Q: The target is a sublancin immunity protein SunI-like PH domain-containing protein from Bacillaceae.

Target sequence: MDVKVKENGDTITIKWLLSKIEIPKKDIVNVYEASEYGGDSSVTHRIGQPYARADRVIIETNEDKYLINTNNGARILEILRKSN

Starting nanobody, numbered sequentially along the chain: QVQLQESGGGLVQPGGSLRLSCAASGSISDAILIGWYRQAPGKQREPVAISILVDSTRYAEPVKGRFTISRDNAQNKVYLQMNSLKPEDTAVYYCWLTSNRGFRQSWGQGTQVTVSS

The predicted pose of the binder on its target:
């Protein structure tokens, strides 16, 4: 079961398994794909299975750094960049 | 935020065994991911063994069949049983979890495991 990302008005909703978070679009300062494997300790939130040979999408806000492990990185980046 | 503290590291000969323990300051029943990472000198921290929603586990390929993760939800502890240890297992081992309240992750301070004759 992969991470799901949706745009809902002024927020981005990220769901995985039994949990979700909402990030206000205005709080997002940067979105990019991470190219290196590792347990980056500067990441505050981690969504998705860290073992997958998967895309790694980073969302930076002023306060937090979110890492999404997903098989659909290109689509998720599209959603995030369109809303940014 | 849950605080995590590892114990059980040490020096062991190749072929030996160690059991790592991780004590959590709060309930681990609600963790989405809980498990163990390790970091060898000069390398990135990497996942070793991860428990997903209490009933699914994943292991890094080099440790499959040798390492076993387990949890004790009543005592808020997670364990890593490490058998047939090799010099390549030498690393600092970190306990780690992600909360079901917004996916915030927490790390322990780490415990050194050294496998050497």
């Amino acid at each position: 079961m992969d991470v799901k990302v949706k745009e809902n008005g002024d927020t981005i909703t990220i769901k995985w398994l039994l949990s979700k978070i909402e990030i206000p679009k205005k709080d997002i300062v940067n979105v990019y794909e991470a190219s290196e494997y590792g347990g980056d300790s500067s990441v505050t939130h981690r969504i998705g299975q860290p073992y997958a040979r998967a895309d790694r999408v980073i969302i930076e806000t002023n306060e937090d750094k979110y890492l999404i492990n997903t098989n659909n990185g290109a689509r998720i980046l599209e959603i995030l960049r369109k809303s940014n | 935020q849950v605080q995590l503290q590892e114990s059980g590291g040490g020096l062991v000969q190749p072929g030996g065994s160690l059991r790592l323990s991780c004590a959590a300051s709060g309930s681990i029943s609600d963790a989405i991911l809980i498990g163990w990472y390790r970091q060898a000198p000069g390398k990135q921290r990497e996942p070793v063994a991860i428990s997903i929603l209490v009933d699914s586990t994943r292991y890094a390929e080099p440790v499959k069949g040798r390492f076993t993760i387990s949890r004790d939800n009543a005592q808020n502890k997670v364990y890593l049983q490490m058998n047939s240890l090799k010099p390549e297992d030498t690393a600092v081992y970190y306990c780690w979890l992600t909360s079901n309240r917004g996916f915030r992750q927490s790390w322990g301070q780490g415990t050194q495991v050294t496998v050497s004759s």

A: Every structure and binding outcome here comes from prediction, not measurement.

Q: What does L53F/F103M do to the starting nanobody?

A: It is predicted to bind more weakly. Originally, L53 in CDR2 rests on target L17, while F103 in CDR3 packs against target W16, S19, K20, I21 and I47 and pairs its backbone with target R46. Flexible methionine may fill that largely hydrophobic site less well than a ring, but the variant has no reliable pose, and either substitution could be responsible.

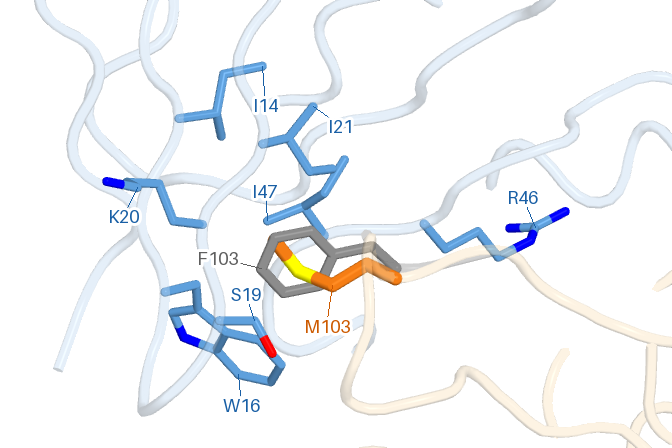
F103M near target W16, I21 and I47, with the old side chain gray, the new one orange and target residues blue. These views use one predicted model apiece and draw its polar contacts as dashes; the discussion ignores those that don't recur across predictions.

Q: How does G102P/F103Y fare?

A: Computed binding goes down sharply, and no dependable pose emerges. G102 in CDR3 only grazes target I21 and H45, but proline could distort the backbone next to the heavily engaged F103. Tyrosine also brings a hydroxyl into nonpolar surroundings.

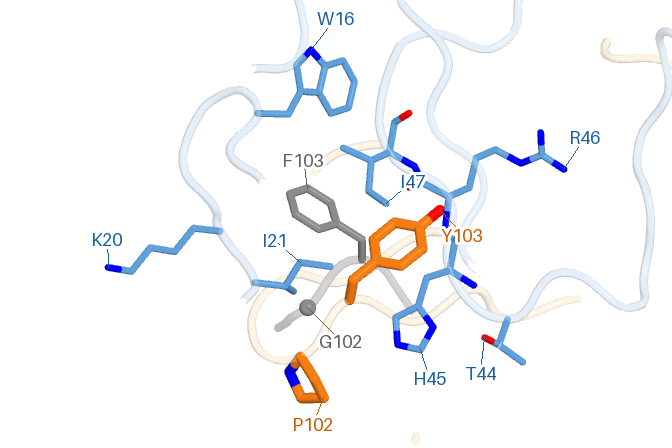
G102P/F103Y laid onto the earlier design's pose, near target W16, I21 and H45.

Q: What about I50F/Q105Y?

A: This design is expected to be a weaker binder. In the baseline, I50 in CDR2 sits against target P50, and Q105 in CDR3 hydrogen-bonds to target R46 and the backbones of target V43 and T44. Two aromatic rings might crowd these sites, though the new pose is too uncertain to tell.

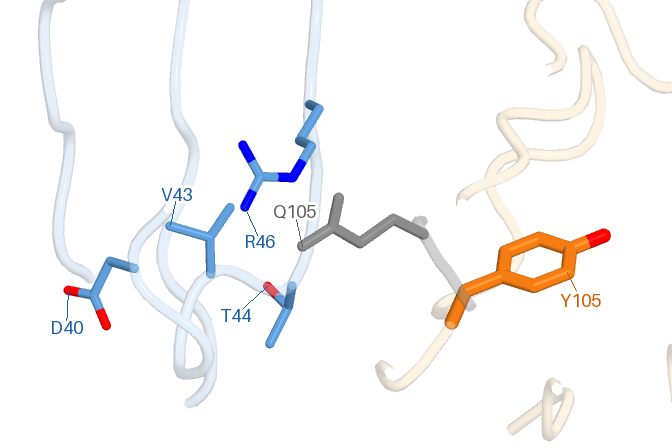
Q105Y with target V43, T44 and R46.

Q: What happens with R58Q/Y59Q in CDR2?

A: The prediction is weaker binding, with no trustworthy placement on the target. R58 lies against target Y51, and shorter glutamine may cover that ring less well. Y59 has no consistent target contact, so any effect there is probably indirect.

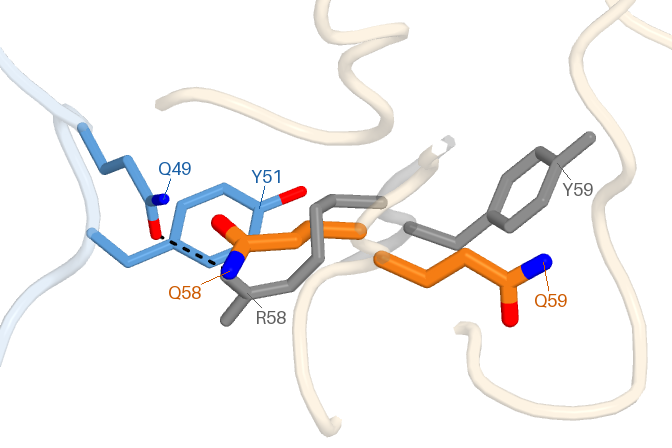
R58Q/Y59Q with target Q49 and Y51.

Q: And L53G/N100R?

A: It is predicted to bind more tightly and becomes the baseline. Glycine gives up the contact L53 makes with target L17, but binder I32 picks up L17, and binder W96 gains target P50. In CDR3, R100 keeps the backbone hydrogen bond that N100 makes to target S19. Removing the leucine may let the loops settle differently, though neither substitution can be credited alone.

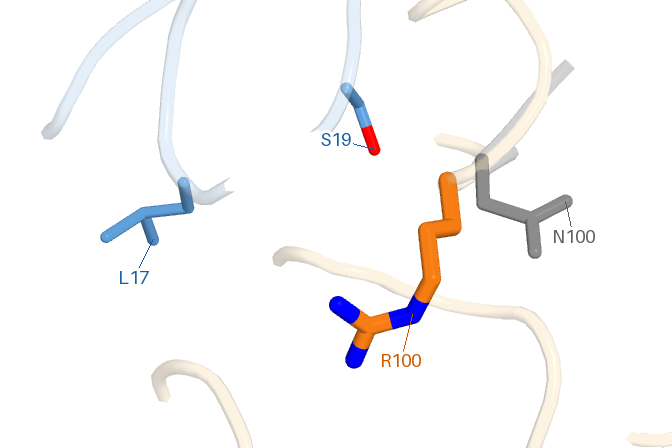
N100R with target L17 and S19.

Q: What does I32L/Q105R do?

A: Computed binding falls steeply, and the pose becomes unreliable. I32 in CDR1 packs on target W16 and L17, where leucine's different branching may fit less well. Arginine at 105 would put a positive charge beside target R46, plausibly swapping a hydrogen bond for repulsion.

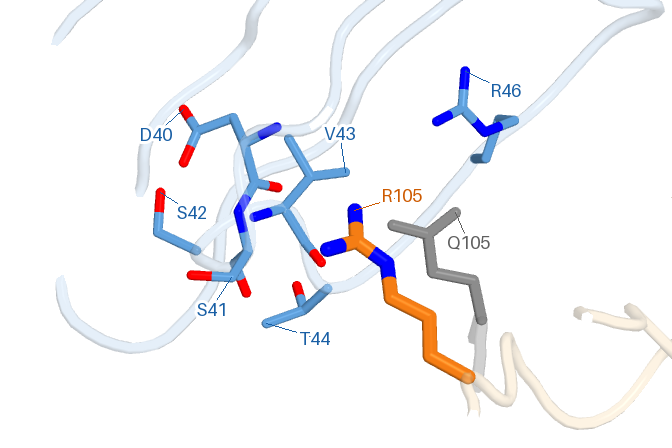
Q105R laid onto the earlier design's pose, near target V43, T44 and R46.

Q: How does L33V/I50V compare?

A: Predicted binding is about the same, so the baseline stays. V33 in CDR1 still touches target W16, and V50 still touches target P50, just as the larger residues do. Binder T98 gains a contact with target R46. Both sites seem to tolerate a smaller aliphatic side chain.

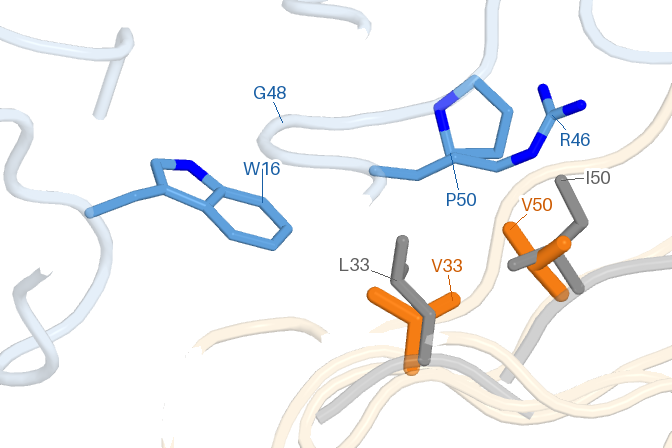
L33V/I50V with target W16, R46 and P50.

Q: What about R58Q/Q105T?

A: A much weaker binder is expected. Glutamine again replaces the arginine lying on target Y51, and threonine may be too short to reproduce the side-chain hydrogen bonds of Q105. Without a credible pose, both explanations are tentative.

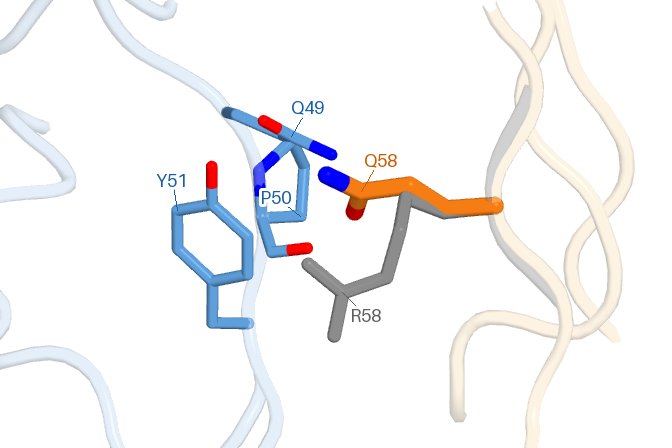
R58Q laid onto the earlier design's pose, near target Q49, P50 and Y51.

Q: What comes of I52T/R104H?

A: It is predicted to bind far more weakly, with no settled pose. In the baseline, I52 in CDR2 contacts target W16 and Q49, while R104 in CDR3 rests on target H45 and forms a salt bridge with target D64. Threonine offers less nonpolar surface, and histidine, shorter and mostly neutral, is unlikely to sustain that bridge.

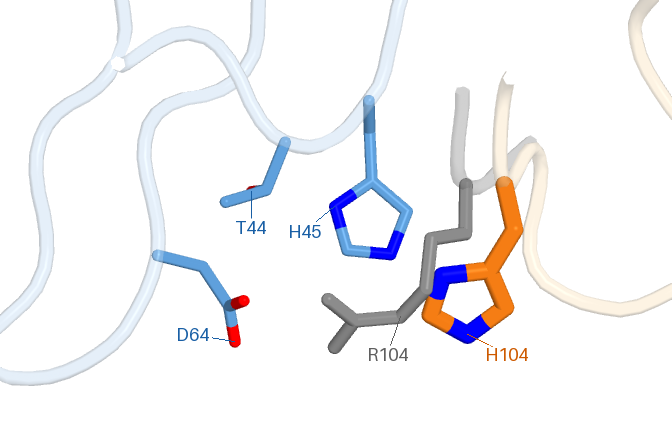
R104H with target T44, H45 and D64.

Q: And R58Q/Q105E?

A: Computed binding goes down a long way. Glutamate might seem a natural partner for target R46, but no reliable pose shows such a pairing. It lacks the amide of Q105 that can donate a hydrogen bond to the target's backbone. R58Q is also present, as in two earlier designs with weaker predicted binding, so the acid may not be the cause.

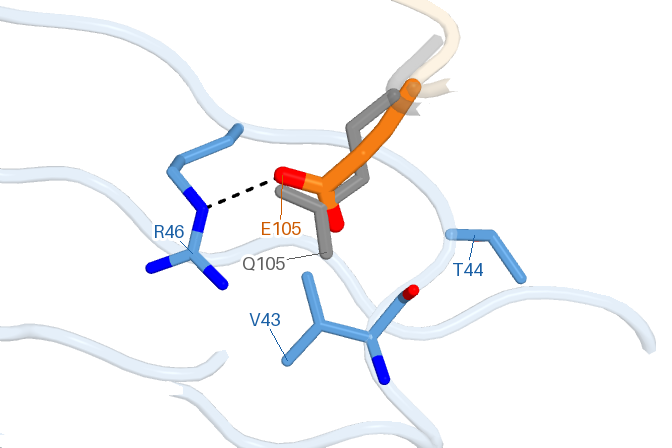
Q105E with target V43, T44 and R46.

Q: What does R58L/Q105D do?

A: This one is expected to be a stronger binder, and it is the new baseline. L58 keeps target Y51 and adds target P50, two rings that suit a nonpolar side chain, although binder W96 loses P50. D105 drops the hydrogen bond to target V43 but retains the backbone pairing with target T44, packs along T44, H45 and R46, and forms a salt bridge with R46. Aspartate's shorter reach may place the charge better than glutamate's, but position 58 also differs between those designs.

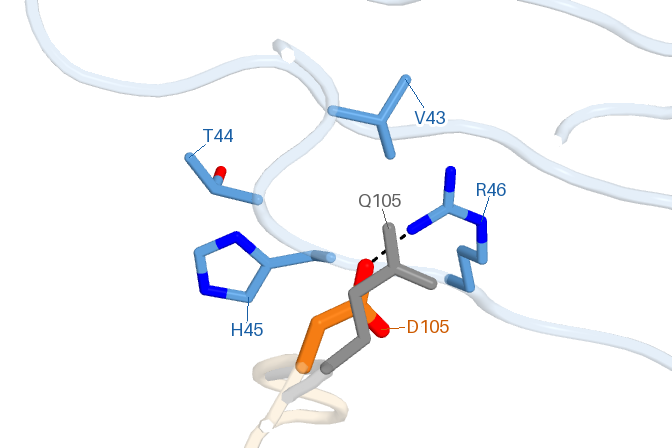
Q105D with target V43, T44, H45 and R46.

Q: How does I50V/I52D fare?

A: Computed binding goes up, and both substitutions carry forward. V50 maintains the contact with target P50. Where I52 packs on target Q49, D52 merely brushes target L17. Other binder residues step in: S56 hydrogen-bonds to target Q49, L33 packs against it, and framework P47 reaches target P50. The gain may come from this rearrangement, since aspartate itself does little at the interface.

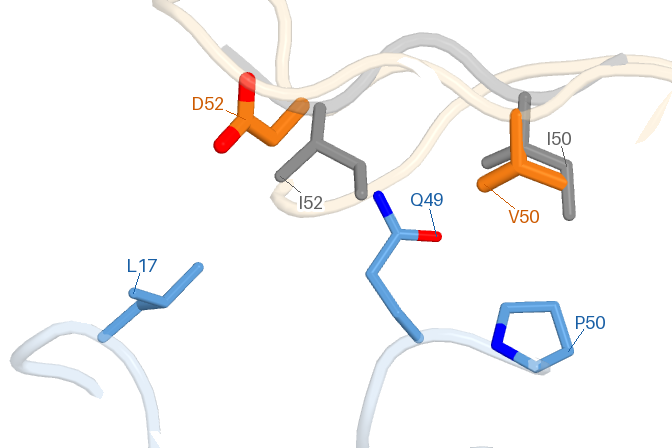
I50V/I52D with target L17, Q49 and P50.

Q: What about V50E/G102E?

A: The design is predicted to bind much more weakly and cannot be placed with confidence. Glutamate at 50 would press a charge against the nonpolar ring of target P50. G102 only skims target K20, I21 and H45, and may be useful for its small size or backbone freedom, both of which glutamate reduces.

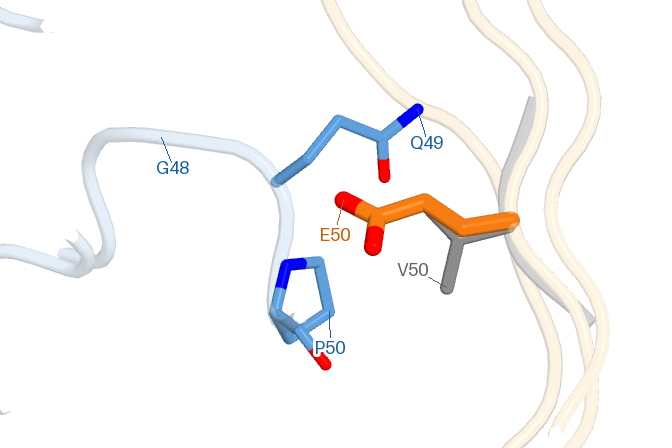
V50E laid onto the earlier design's pose, near target G48, Q49 and P50.

Q: What happens with F103Y/R104Y?

A: It is expected to be a far weaker binder, again with an uncertain pose. Tyrosine at 103 adds a hydroxyl where phenylalanine nestles among target W16, I21 and I47. At 104, it removes the positive charge that pairs with target D64. Either could be costly.

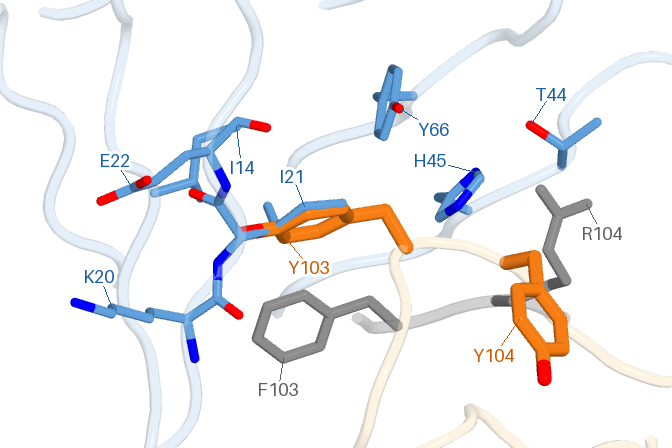
F103Y/R104Y laid onto the earlier design's pose, near target I21, T44 and H45.

Q: And R100L/R104K?

A: Predicted binding drops heavily. L100 preserves the backbone hydrogen bond to target S19. K104 still packs on target H45 but loses the salt bridge to target D64, and binder I32 loses target L17. Lysine keeps the charge, so arginine's reach and broad guanidinium group may matter, though R100L could contribute too.

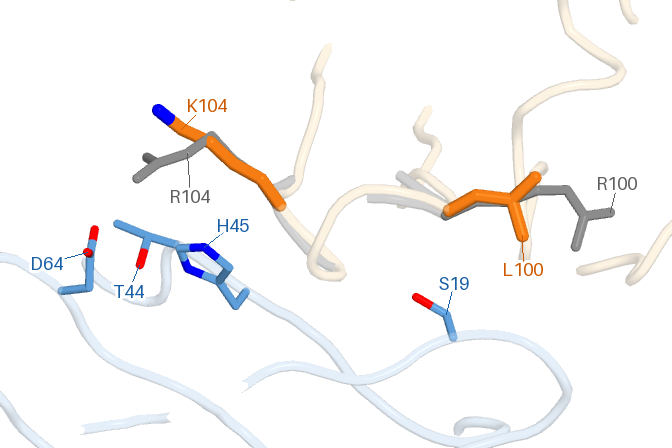
R100L/R104K with target S19, H45 and D64.

Q: What does L33Y/R100G do?

A: Computed binding goes down markedly. Y33 keeps target W16 and Q49 and adds target P50, while G100 retains the backbone bond to target S19. Binder P47 shifts from target P50 to Y51, gaining a backbone hydrogen bond, and L58 gains target Q49. However, I32 loses target L17 and D105 loses target H45. The bulky ring may displace its neighbors, or glycine may loosen CDR3, but the contacts do not clearly explain so large a drop.

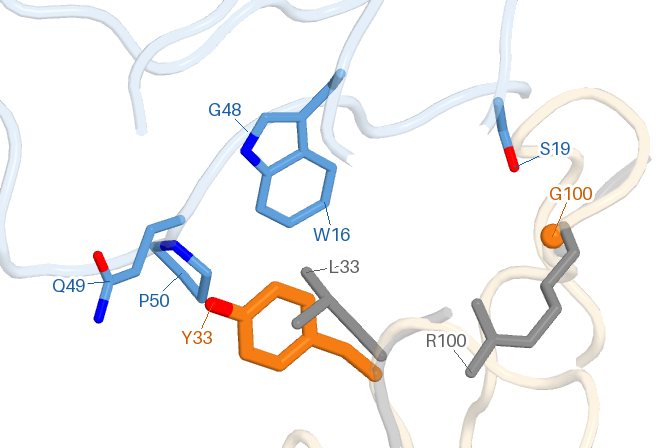
L33Y/R100G with target W16, S19, Q49 and P50.

Q: Which design is best overall?

A: The one carrying I50V/I52D/L53G/R58L/N100R/Q105D. It is predicted to bind far more tightly than the starting nanobody, with a confidently modelled interface.

Its sequence is: QVQLQESGGGLVQPGGSLRLSCAASGSISDAILIGWYRQAPGKQREPVAVSDGVDSTLYAEPVKGRFTISRDNAQNKVYLQMNSLKPEDTAVYYCWLTSRRGFRDSWGQGTQVTVSS

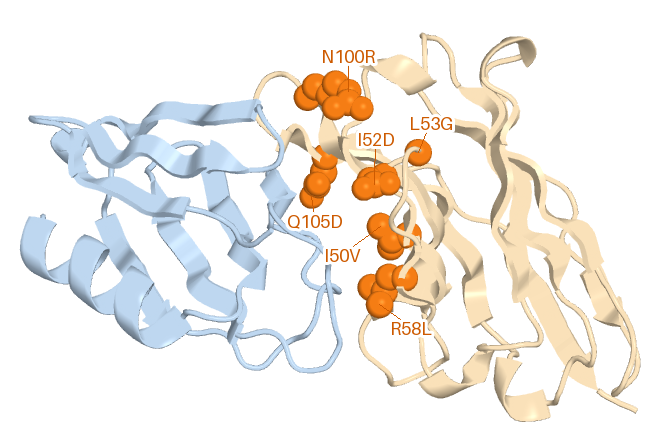
The whole final complex, with the target pale blue, the binder pale orange and side chains that differ from the start as orange spheres.

Q: What does this target want from a binder?

A: The predictions favor a CDR3 that pairs its backbone with target T44 and R46 and presents three side chains in a row. F103 supplies a nonpolar ring for target W16, I21 and I47, R104 bridges to target D64, and D105 bridges to target R46. Just before them, they favor keeping glycine at 102 and arginine at 100, although the bond from 100 to target S19 survives every side chain tried.

Around this core, they favor modest aliphatic residues on the binder: I32 and L33 against target W16, V50 against target P50, and L58 across target P50 and Y51. G53 and D52 make little contact and may leave room for neighbors, such as S56 with its hydrogen bond to target Q49. Binder framework residues 37 and 44 to 47 add packing along target E36 to G39.

The predictions argue against replacing F103 or R104, even conservatively, and against bulk at 33 or 50, charge at 50, glutamine at 58, or a large or positive side chain at 105. Because every design changes two positions, these preferences are inferences, and none rests on an isolated substitution.